An exposed protein surface that mixes aromatic rings with charged side chains poses a double problem. A binder has to cover the greasy parts while giving nearby polar groups something to replace the water they lose. The site on this flowering-plant gamma-interferon-inducible lysosomal thiol reductase was such a surface, and the binder was a 69-residue, three-helix miniprotein.

The target sequence: MGADRRAPLLFLLTLALFSAAASARYLQRGSSSGKVSLALYYETLCPYCSNFIVNYLHKLFEDDQLMDIVDLKLVPYGNAKISQNGTVVCQHGKWECVLNKVEACSIDALPSPKKQFDFIYCVEDFVYKYQYSEWAQCFNKVGVDPKPIMDCYNSQRGEELILKYAAETGALQPPHKYVPWVTVNGKPLYDDYQNFLAYICKAYKGSNPPGTCAGISLKNPARTGGNSELDTSPREADTSSINTKLATSAI

The starting binder: MSKKQIKKEIEKAVKRGEKAIEEAIEQLGKDGPDDPETEKVKKQLREIMKEQKKEMLNEESFEERFFRR

The two are predicted to dock like this:
């Protein structure tokens, strides 16, 4: 045991390993106790946002083991803007401002991520089917009390929530280019956002990975994203092209 | 779609929305006498639909702009 002759080398090697381990623990703790942060920045009348929620994001809630490892953040604002007089102007018109605030208030008022998602799923399913005027059926369909949601909606609280989400969306680095804008641990998925479960499973470093993650291994190249044209509402795109898919779905 | 067909689809969507609001309001009062907070919520839901109807029937509405293009 030549400890004295190897002590400087062993010391440097242990320092390097300790530094790498400390960095890994810091990154994991920055992700809230080993959970993976999943964020969706969206707007309620974007057909690609409703399609993502209804046909992709719901899968997160179908596996309790996935829900145990994910912190989901839903940010309804999207490509809205605040005019000089403080009025919120939504990309798809005043209805989008209404439903953005309804969904913001449901996130604020409902007691659990599951209840919040079930209500938002219901509303976005109506949007996906071009039936968004019927959104108020979701109170009964989901079994949620409309009082706390509507109290929020019609108070200063509802306005404060939209301004909070405007600030959160505006603070994105890099800035979002379109909606839906999906991040995993703060890193945008870009045009691969429908493959979000693969990114979650890859990012999770805990001891009990969900069984679903074993089935998500790379049989389909996750980075191609090329199965569809980019299904997004661009931040500064022609608004006429944004609405075409919604009407087609209604037919 | 012709302008007449678009107007007819919008009017149908307005009627479905009005029905959905009134059904939500009816469920709100189903299990007991209304308190002041319940009455406030009913008014708020009706006001939202009233404003939505006005917006949907506007020539520059989301529906009109979409179908016109």
């Amino acid at each position: 045991m030549g400890a004295d002759r190897r002590a400087p080398l062993l010391f440097l090697l242990t320092l390097a390993l300790f530094s790498a381990a400390a960095s890994a623990r810091y990154l994991q703790r920055g992700s809230s106790s080993g959970k993976v942060s999943l964020a969706l920045y969206y707007e309620t009348l974007c057909p690609y946002c409703s399609n993502f929620i209804v046909n992709y994001l719901h899968k997160l809630f179908e596996d309790d083991q996935l829900m145990d490892i994910v912190d989901l953040k839903l940010v309804p604002y999207g490509n809205a803007k605040i005019s000089q007089n403080g009025t919120v102007v939504c990309q798809h018109g005043k209805w989008e401002c209404v439903l953005n605030k309804v969904e913001a208030c449901s996130i604020d008022a409902l007691p659990s991520p599951k209840k919040q998602f079930d209500f938002i799923y219901c509303v976005e399913d109506f949007v996906y089917k071009y039936q968004y005027s019927e959104w108020a059926q979701c109170f009964n369909k989901v079994g949620v009390d409309p009082k706390p949601i509507m109290d929020c909606y019609n108070s200063q609280r509802g306005e404060e929530l939209i301004l909070k989400y405007a600030a959160e969306t505006g603070a994105l680095q890099p800035p979002h280019k379109y909606v839906p804008w999906v991040t995993v641990n703060g890193k945008p998925l870009y045009d691969d956002y429908q493959n979000f479960l693969a990114y979650i499973c890859k990012a999770y470093k805990g001891s009990n990975p969900p069984g679903t993650c074993a089935g998500i291994s790379l049989k389909n190249p996750a980075r191609t994203g090329g199965n569809s044209e980019l299904d997004t509402s661009p931040r500064e795109a022609d608004t006429s092209s944004i609405n075409t898919k919604l009407a087609t779905s209604a037919i | 779609m012709s302008k007449k067909q678009i107007k007819k689809e919008i009017e149908k969507a307005v009627k479905r929305g009005e029905k959905a609001i009134e059904e939500a309001i009816e469920q709100l009062g189903k299990d007991g006498p209304d308190d002041p907070e319940t009455e406030k919520v009913k008014k708020q839901l009706r006001e939202i639909m009233k404003e939505q109807k006005k917006e949907m029937l506007n020539e520059e509405s989301f529906e009109e702009r979409f179908f016109r293009r």

All structures and binding outcomes here were computed, with nothing measured in the lab. Each variant was compared with the parent sequence, meaning the best design up to that point.

## Variant 1: E9K + A13R + Q52M

The thing to know about E9K + A13R + Q52M is that it greatly weakened the predicted interaction. In the parent sequence, Glu9 had no steady contact, Ala13's backbone hydrogen-bonded to target Ser133, and Gln52 rested on target Trp95. The variant had no reliable docked position, so its contacts could not explain the loss.

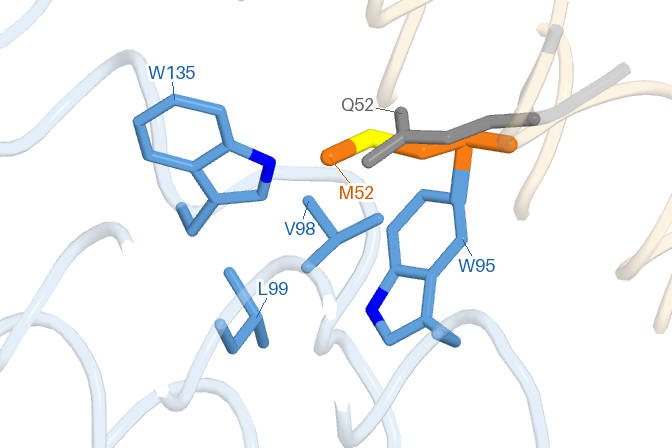
Q52M near target Trp95, Val98 and Trp135, with the old side chain gray, the new one orange and target residues blue. These views use one predicted model apiece and draw its polar contacts as dashes; only those that persist from model to model count as bonds in the text.

## Variant 2: R16L + L45W + E63F

Predicted engagement by the R16L + L45W + E63F variant waned sharply, leaving no dependable pose. The edits removed Arg16's salt bridge to target Glu134 and Glu63's hydrogen bond to target Tyr132. They also put a bulky ring where Leu45, in helix 2, had met target Met150, possibly crowding it.

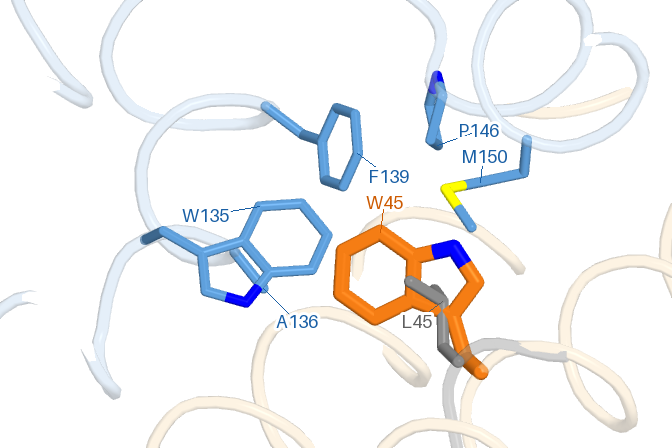
L45W laid onto the earlier pose, near target Trp135, Phe139 and Met150.

## Variant 3: A13R + R16K + Q52M

With A13R + R16K + Q52M, modelled binding improved. In helix 1, Arg13 kept the backbone bond to target Ser133 and reached target Tyr130, lying against it and hydrogen-bonding to its backbone. Lys16 still touched target Glu134, without the salt bridge. In helix 2, Met52 spread across target Lys94, Trp95 and Val98, a plausible fit for a flexible, nonpolar side chain.

Variant 1 shared A13R and Q52M, so the difference lay in having E9K, lacking R16K, or both. Variant 3 became the parent sequence.

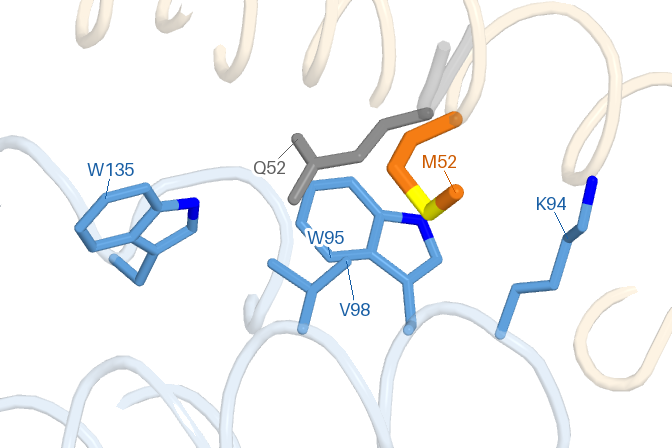
Q52M beside target Lys94, Trp95, Val98 and Trp135.

## Variant 4: E37L + E51D + E55G

When the binder took on E37L + E51D + E55G, its expected engagement was badly impaired, with no trustworthy pose. Binder Glu37 had sat near the like-charged target Asp151, Glu51 had formed a salt bridge with target Lys94, and Glu55 had grazed that lysine. A shorter acid at 51 and a helix-loosening glycine at 55 may have outweighed any relief from repulsion.

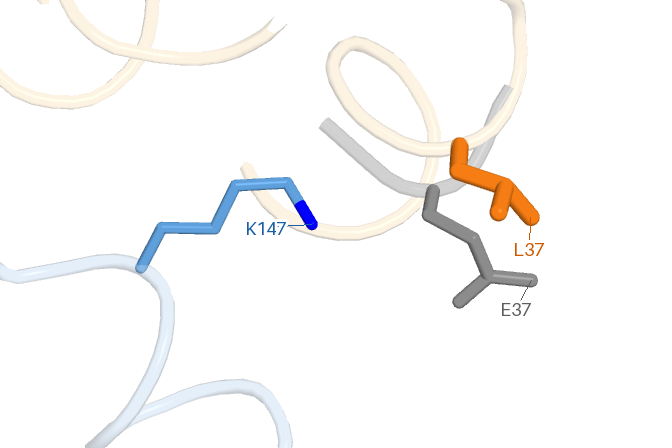
E37L laid onto the earlier pose, near target Lys147.

## Variant 5: R13Y + K16R + M52Q

R13Y + K16R + M52Q strongly disfavored predicted binding, and no clear pose emerged. Gone were Arg13's side-chain bond to target Tyr130 and Met52's cover over target Trp95. Because positions 16 and 52 had reverted, this was the starting binder with tyrosine at 13, suggesting that a rigid ring suited that spot poorly.

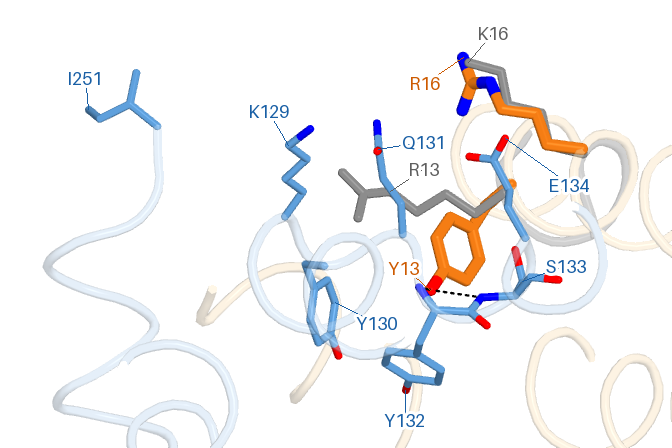
R13Y and K16R beside target residues Lys129 through Glu134.

## Variant 6: A24R + R65S + R69M

A24R + R65S + R69M greatly weakened the modelled interaction, leaving the docking uncertain. Binder Ala24 had sat against target Phe139, while Arg65 and Arg69 only brushed the target's tail. A long, charged arginine may have fitted badly against that ring, though the edits were not separated.

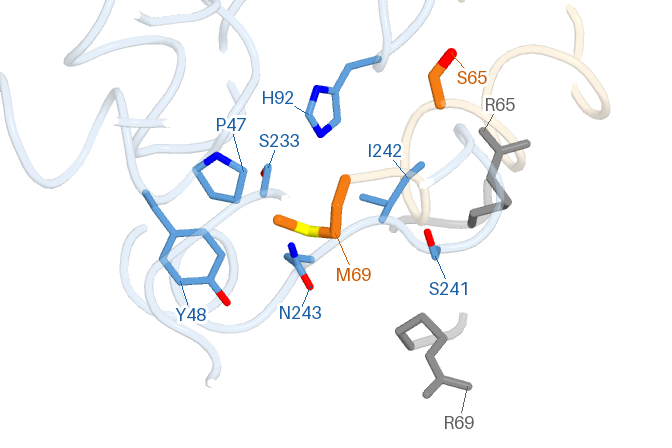
R69M and R65S laid onto the earlier pose, near target Pro47, Tyr48 and Asn243.

## Variant 7: G32Y + E55D + E59D

Predicted engagement by the G32Y + E55D + E59D variant intensified. In the loop after helix 1, Gly32 had made no steady contact, whereas Tyr32 hydrogen-bonded to target Asp145 and lay against Lys147. Tyrosine can offer both a polar tip and a flat face for a lysine's carbon chain. Asp55 hydrogen-bonded to target Trp95, where Glu55 had only grazed Lys94. Position 59 stayed out of contact.

The pose shifted too, giving binder Asp35 a salt bridge to target Lys147 and moving Arg13 against target Gln131. No edit could take sole credit, and all three joined the parent sequence.

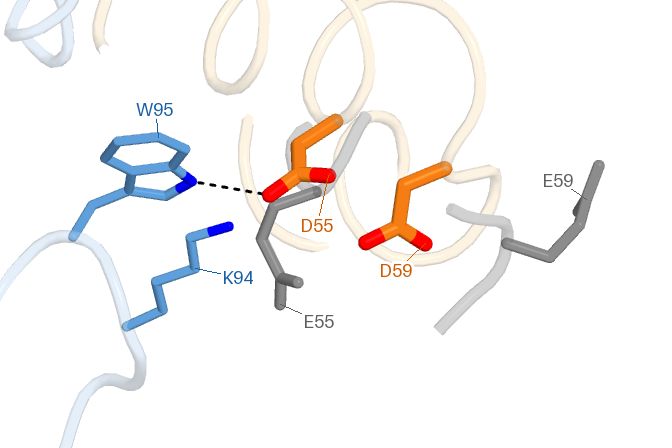
E55D and E59D with target Lys94 and Trp95.

## Variant 8: R13K + G17P + E37D

With R13K + G17P + E37D, modelled binding was severely compromised. In a shifted pose, Lys13 made a backbone bond to target Gln131 but lacked Arg13's bonds to Tyr130 and Ser133. Pro17 and Asp37 settled against target Glu134 and Lys147, respectively, where their predecessors had made glancing contact. Losing arginine's bonds, or straining helix 1 with proline, could account for the drop.

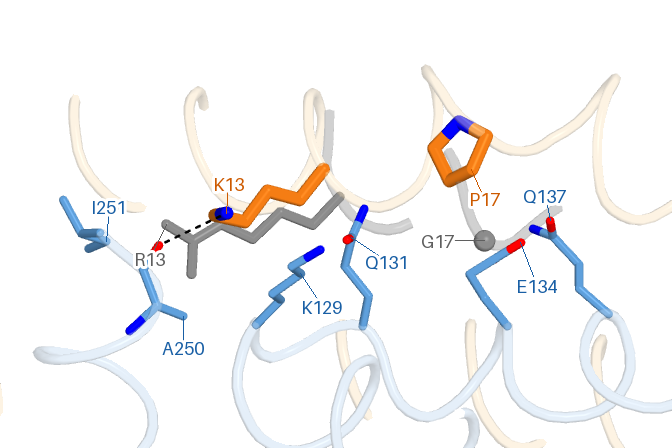
R13K and G17P near target Gln131, Glu134 and Gln137, with the old binder laid onto the new pose.

## Variant 9: Y32M + L45E + F62I

Taking on Y32M + L45E + F62I greatly impaired expected engagement, and the binder found no convincing position. Met32 could not replace tyrosine's bond to target Asp145, and Ile62 removed a ring that had met target Tyr130 and Tyr132. Glu45 put a charge where leucine had covered target Trp135 and Met150, probably an expensive place to bury one.

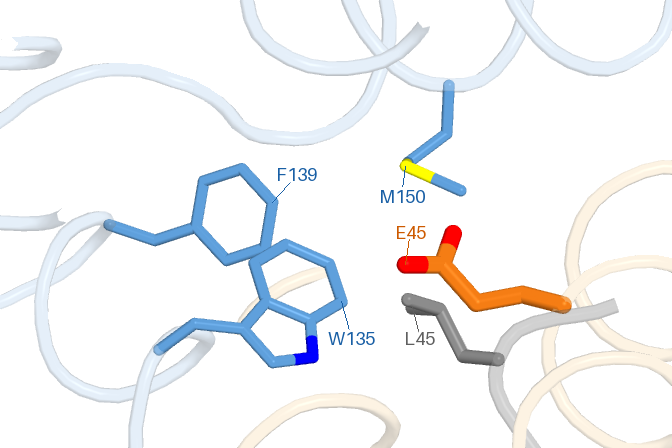
L45E laid onto the earlier pose, near target Trp135, Phe139 and Met150.

## Variant 10: V14F + L45G + R69H

V14F + L45G + R69H heavily disfavored computed binding, with no settled pose. Binder Val14 had scarcely reached target Ser133, but glycine at 45 stripped away a nonpolar contact. The terminal Arg69 now mattered potentially as well: in the parent sequence it lay on target Tyr130 and bonded to the backbone of Val127 and Tyr128, a reach histidine probably lacked.

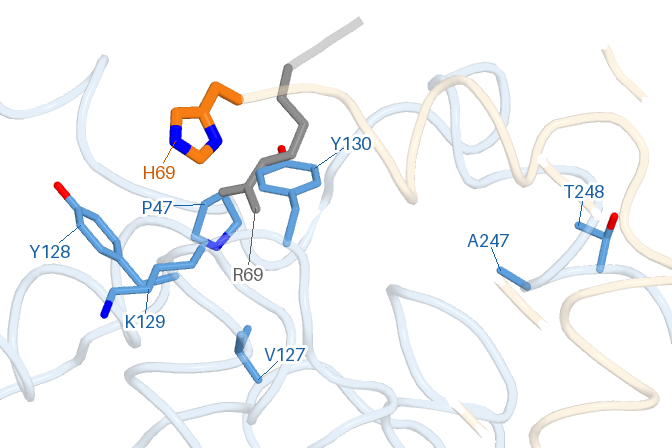
R69H near target Val127, Tyr128 and Tyr130.

## Variant 11: L45A + E51D + R69W

L45A + E51D + R69W weakened the predicted interaction drastically, and the docking was unresolved. The edits shortened the binder's side chains facing target Trp135 and Trp95 and removed Arg69's hydrogen-bonding tip. Larger, smaller and charged replacements for Leu45 had now all fared badly, hinting at a need for medium-sized nonpolar bulk, although other edits always came along.

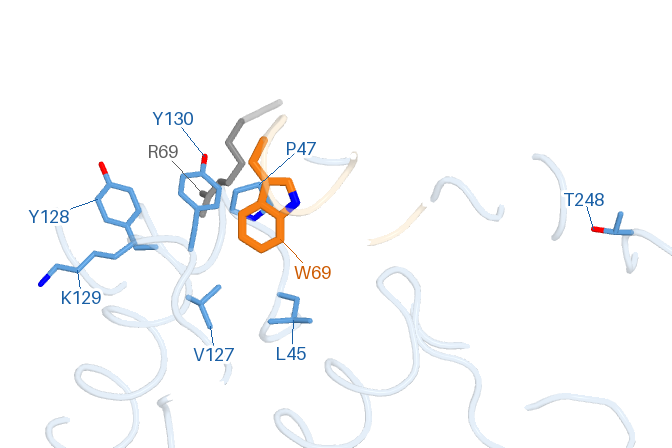
R69W near target Val127, Tyr128 and Tyr130.

## Variant 12: A20P + F67M + R68Q

Predicted engagement by the A20P + F67M + R68Q variant persisted about unchanged. Pro20 barely reached target Gln137, where alanine had nestled against Ala136 and Gln137. Met67 brushed target Thr239 and Gln68 met target Gln91, both from positions with little earlier contact. The shifted pose added a salt bridge from binder Asp55 to target Lys94 but cost Arg69 its bond to target Tyr128. Gains and losses may have cancelled, and the parent sequence stayed.

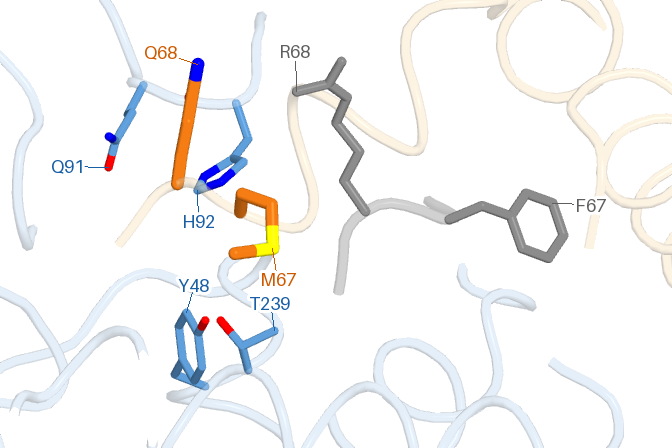
R68Q and F67M near target Gln91 and Thr239, with the old binder laid onto the new pose.

## Variant 13: A20G + I21P + R68K

With A20G + I21P + R68K, modelled binding was deeply compromised and no firm pose remained. Binder Ala20 and Ile21 had both pressed on target Ala136, while Arg68 was peripheral. Adjacent glycine and proline may have disrupted helix 1, even though proline at 20 had been tolerated in variant 12.

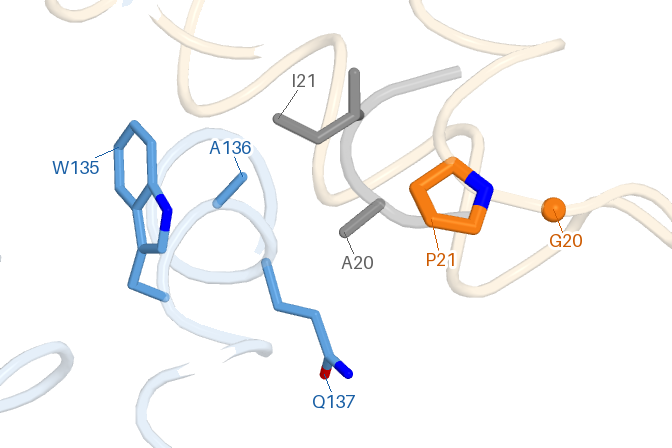
I21P and A20G laid onto the earlier pose, near target Trp135, Ala136 and Gln137.

## Variant 14: A20M + F62L + F66W

Once the binder took on A20M + F62L + F66W, its expected engagement was impaired. The pose shifted, and Met20 only skimmed target Gln137. In helix 3, Leu62 kept target Tyr132 but lost Tyr130, while Trp66 held Tyr130 and added Val127. The larger ring apparently did not make up for changes elsewhere.

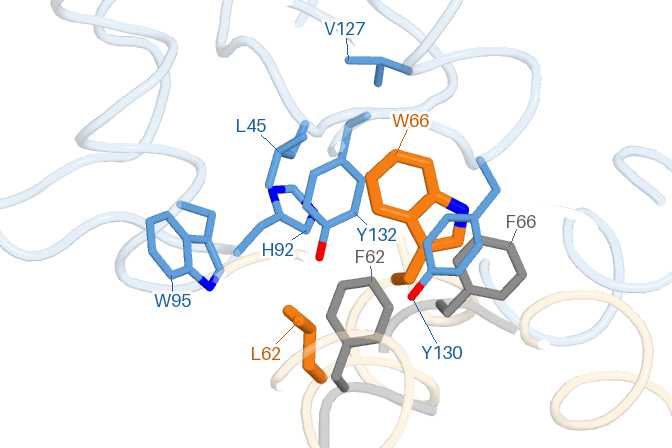
F66W and F62L near target Val127, Tyr130 and Tyr132, with the old binder laid onto the new pose.

## Variant 15: A20Y + L28G + M52L

A20Y + L28G + M52L strongly disfavored predicted binding, yielding no credible pose. Tyr20 added bulk facing target Ala136, and Gly28 removed the leucine that had covered target Pro146 and Lys147. Branched Leu52 may not have followed methionine's path across target Trp95, Tyr132 and Ser133. Any of these could have contributed.

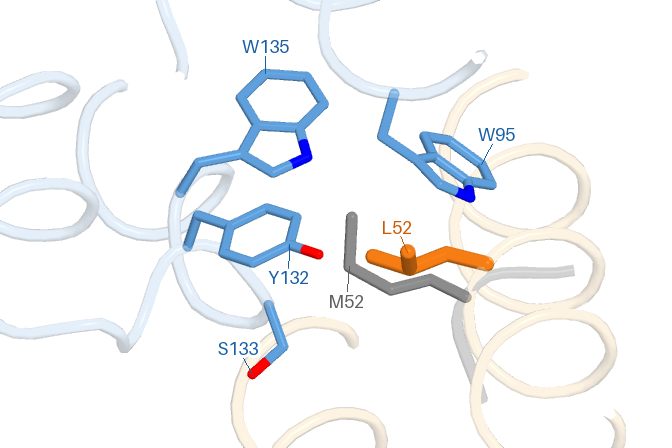
M52L beside target Trp95, Tyr132, Ser133 and Trp135.

## Variant 16: Y32F + R65L + R68F

Y32F + R65L + R68F greatly weakened the computed interaction, with no reliable placement. Phe32 kept the ring but lacked the hydroxyl for bonding to target Asp145. The binder's two arginines had hardly touched the target, yet making them nonpolar also changed its charge, so the hydroxyl was only one suspect.

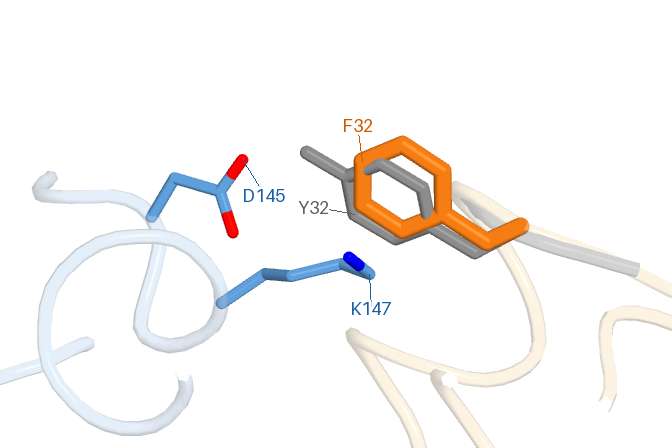
Y32F laid onto the earlier pose, near target Asp145 and Lys147.

## Variant 17: Q44M + E51R + R69H

Predicted engagement by the Q44M + E51R + R69H variant waned steeply, leaving the pose in doubt. Binder Gln44 had rested on target Tyr153 and Asn154, and Glu51 on Trp95. Arg51 put a positive charge near target Lys94, a possible repulsion, while His69 again removed the arginine that had bonded to the target's backbone.

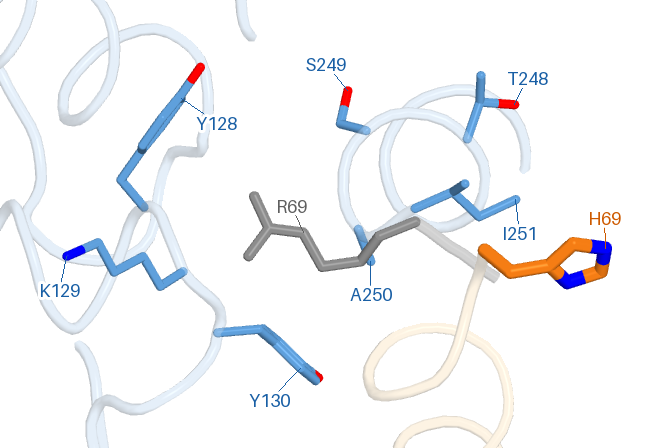
R69H near target Tyr128, Lys129 and Tyr130.

## What this target wants

The best design was variant 7, which carried A13R + R16K + G32Y + Q52M + E55D + E59D and was predicted to bind better than the start.

Its sequence: MSKKQIKKEIEKRVKKGEKAIEEAIEQLGKDYPDDPETEKVKKQLREIMKEMKKDMLNDESFEERFFRR

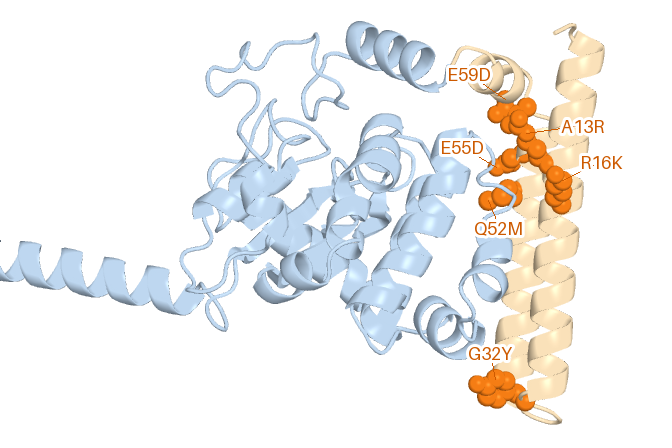
The final complex, with the target pale blue, the binder pale orange and side chains that differ from the start as orange spheres.

Since the edits came in groups, these preferences are inferences. The predictions favored nonpolar side chains over the target's greasy patches: binder Leu45 on Trp135 and Met150, Met52 on Trp95, Leu28 on Pro146, and Phe62 and Phe66 at Tyr130. A small residue at binder position 20 suited target Ala136 and Gln137.

Around those patches, they favored well-placed polar groups. Binder Arg13 and Arg69 reached the target backbone between Val127 and Tyr130, Tyr32 and Asp35 met target Asp145 and Lys147, and Glu51 and Asp55 sat by target Trp95.

The predictions argued against resizing or charging Leu45, replacing Arg13, Tyr32, Glu51 or Arg69, adding bulk at position 20, and putting glycine at helical contact positions.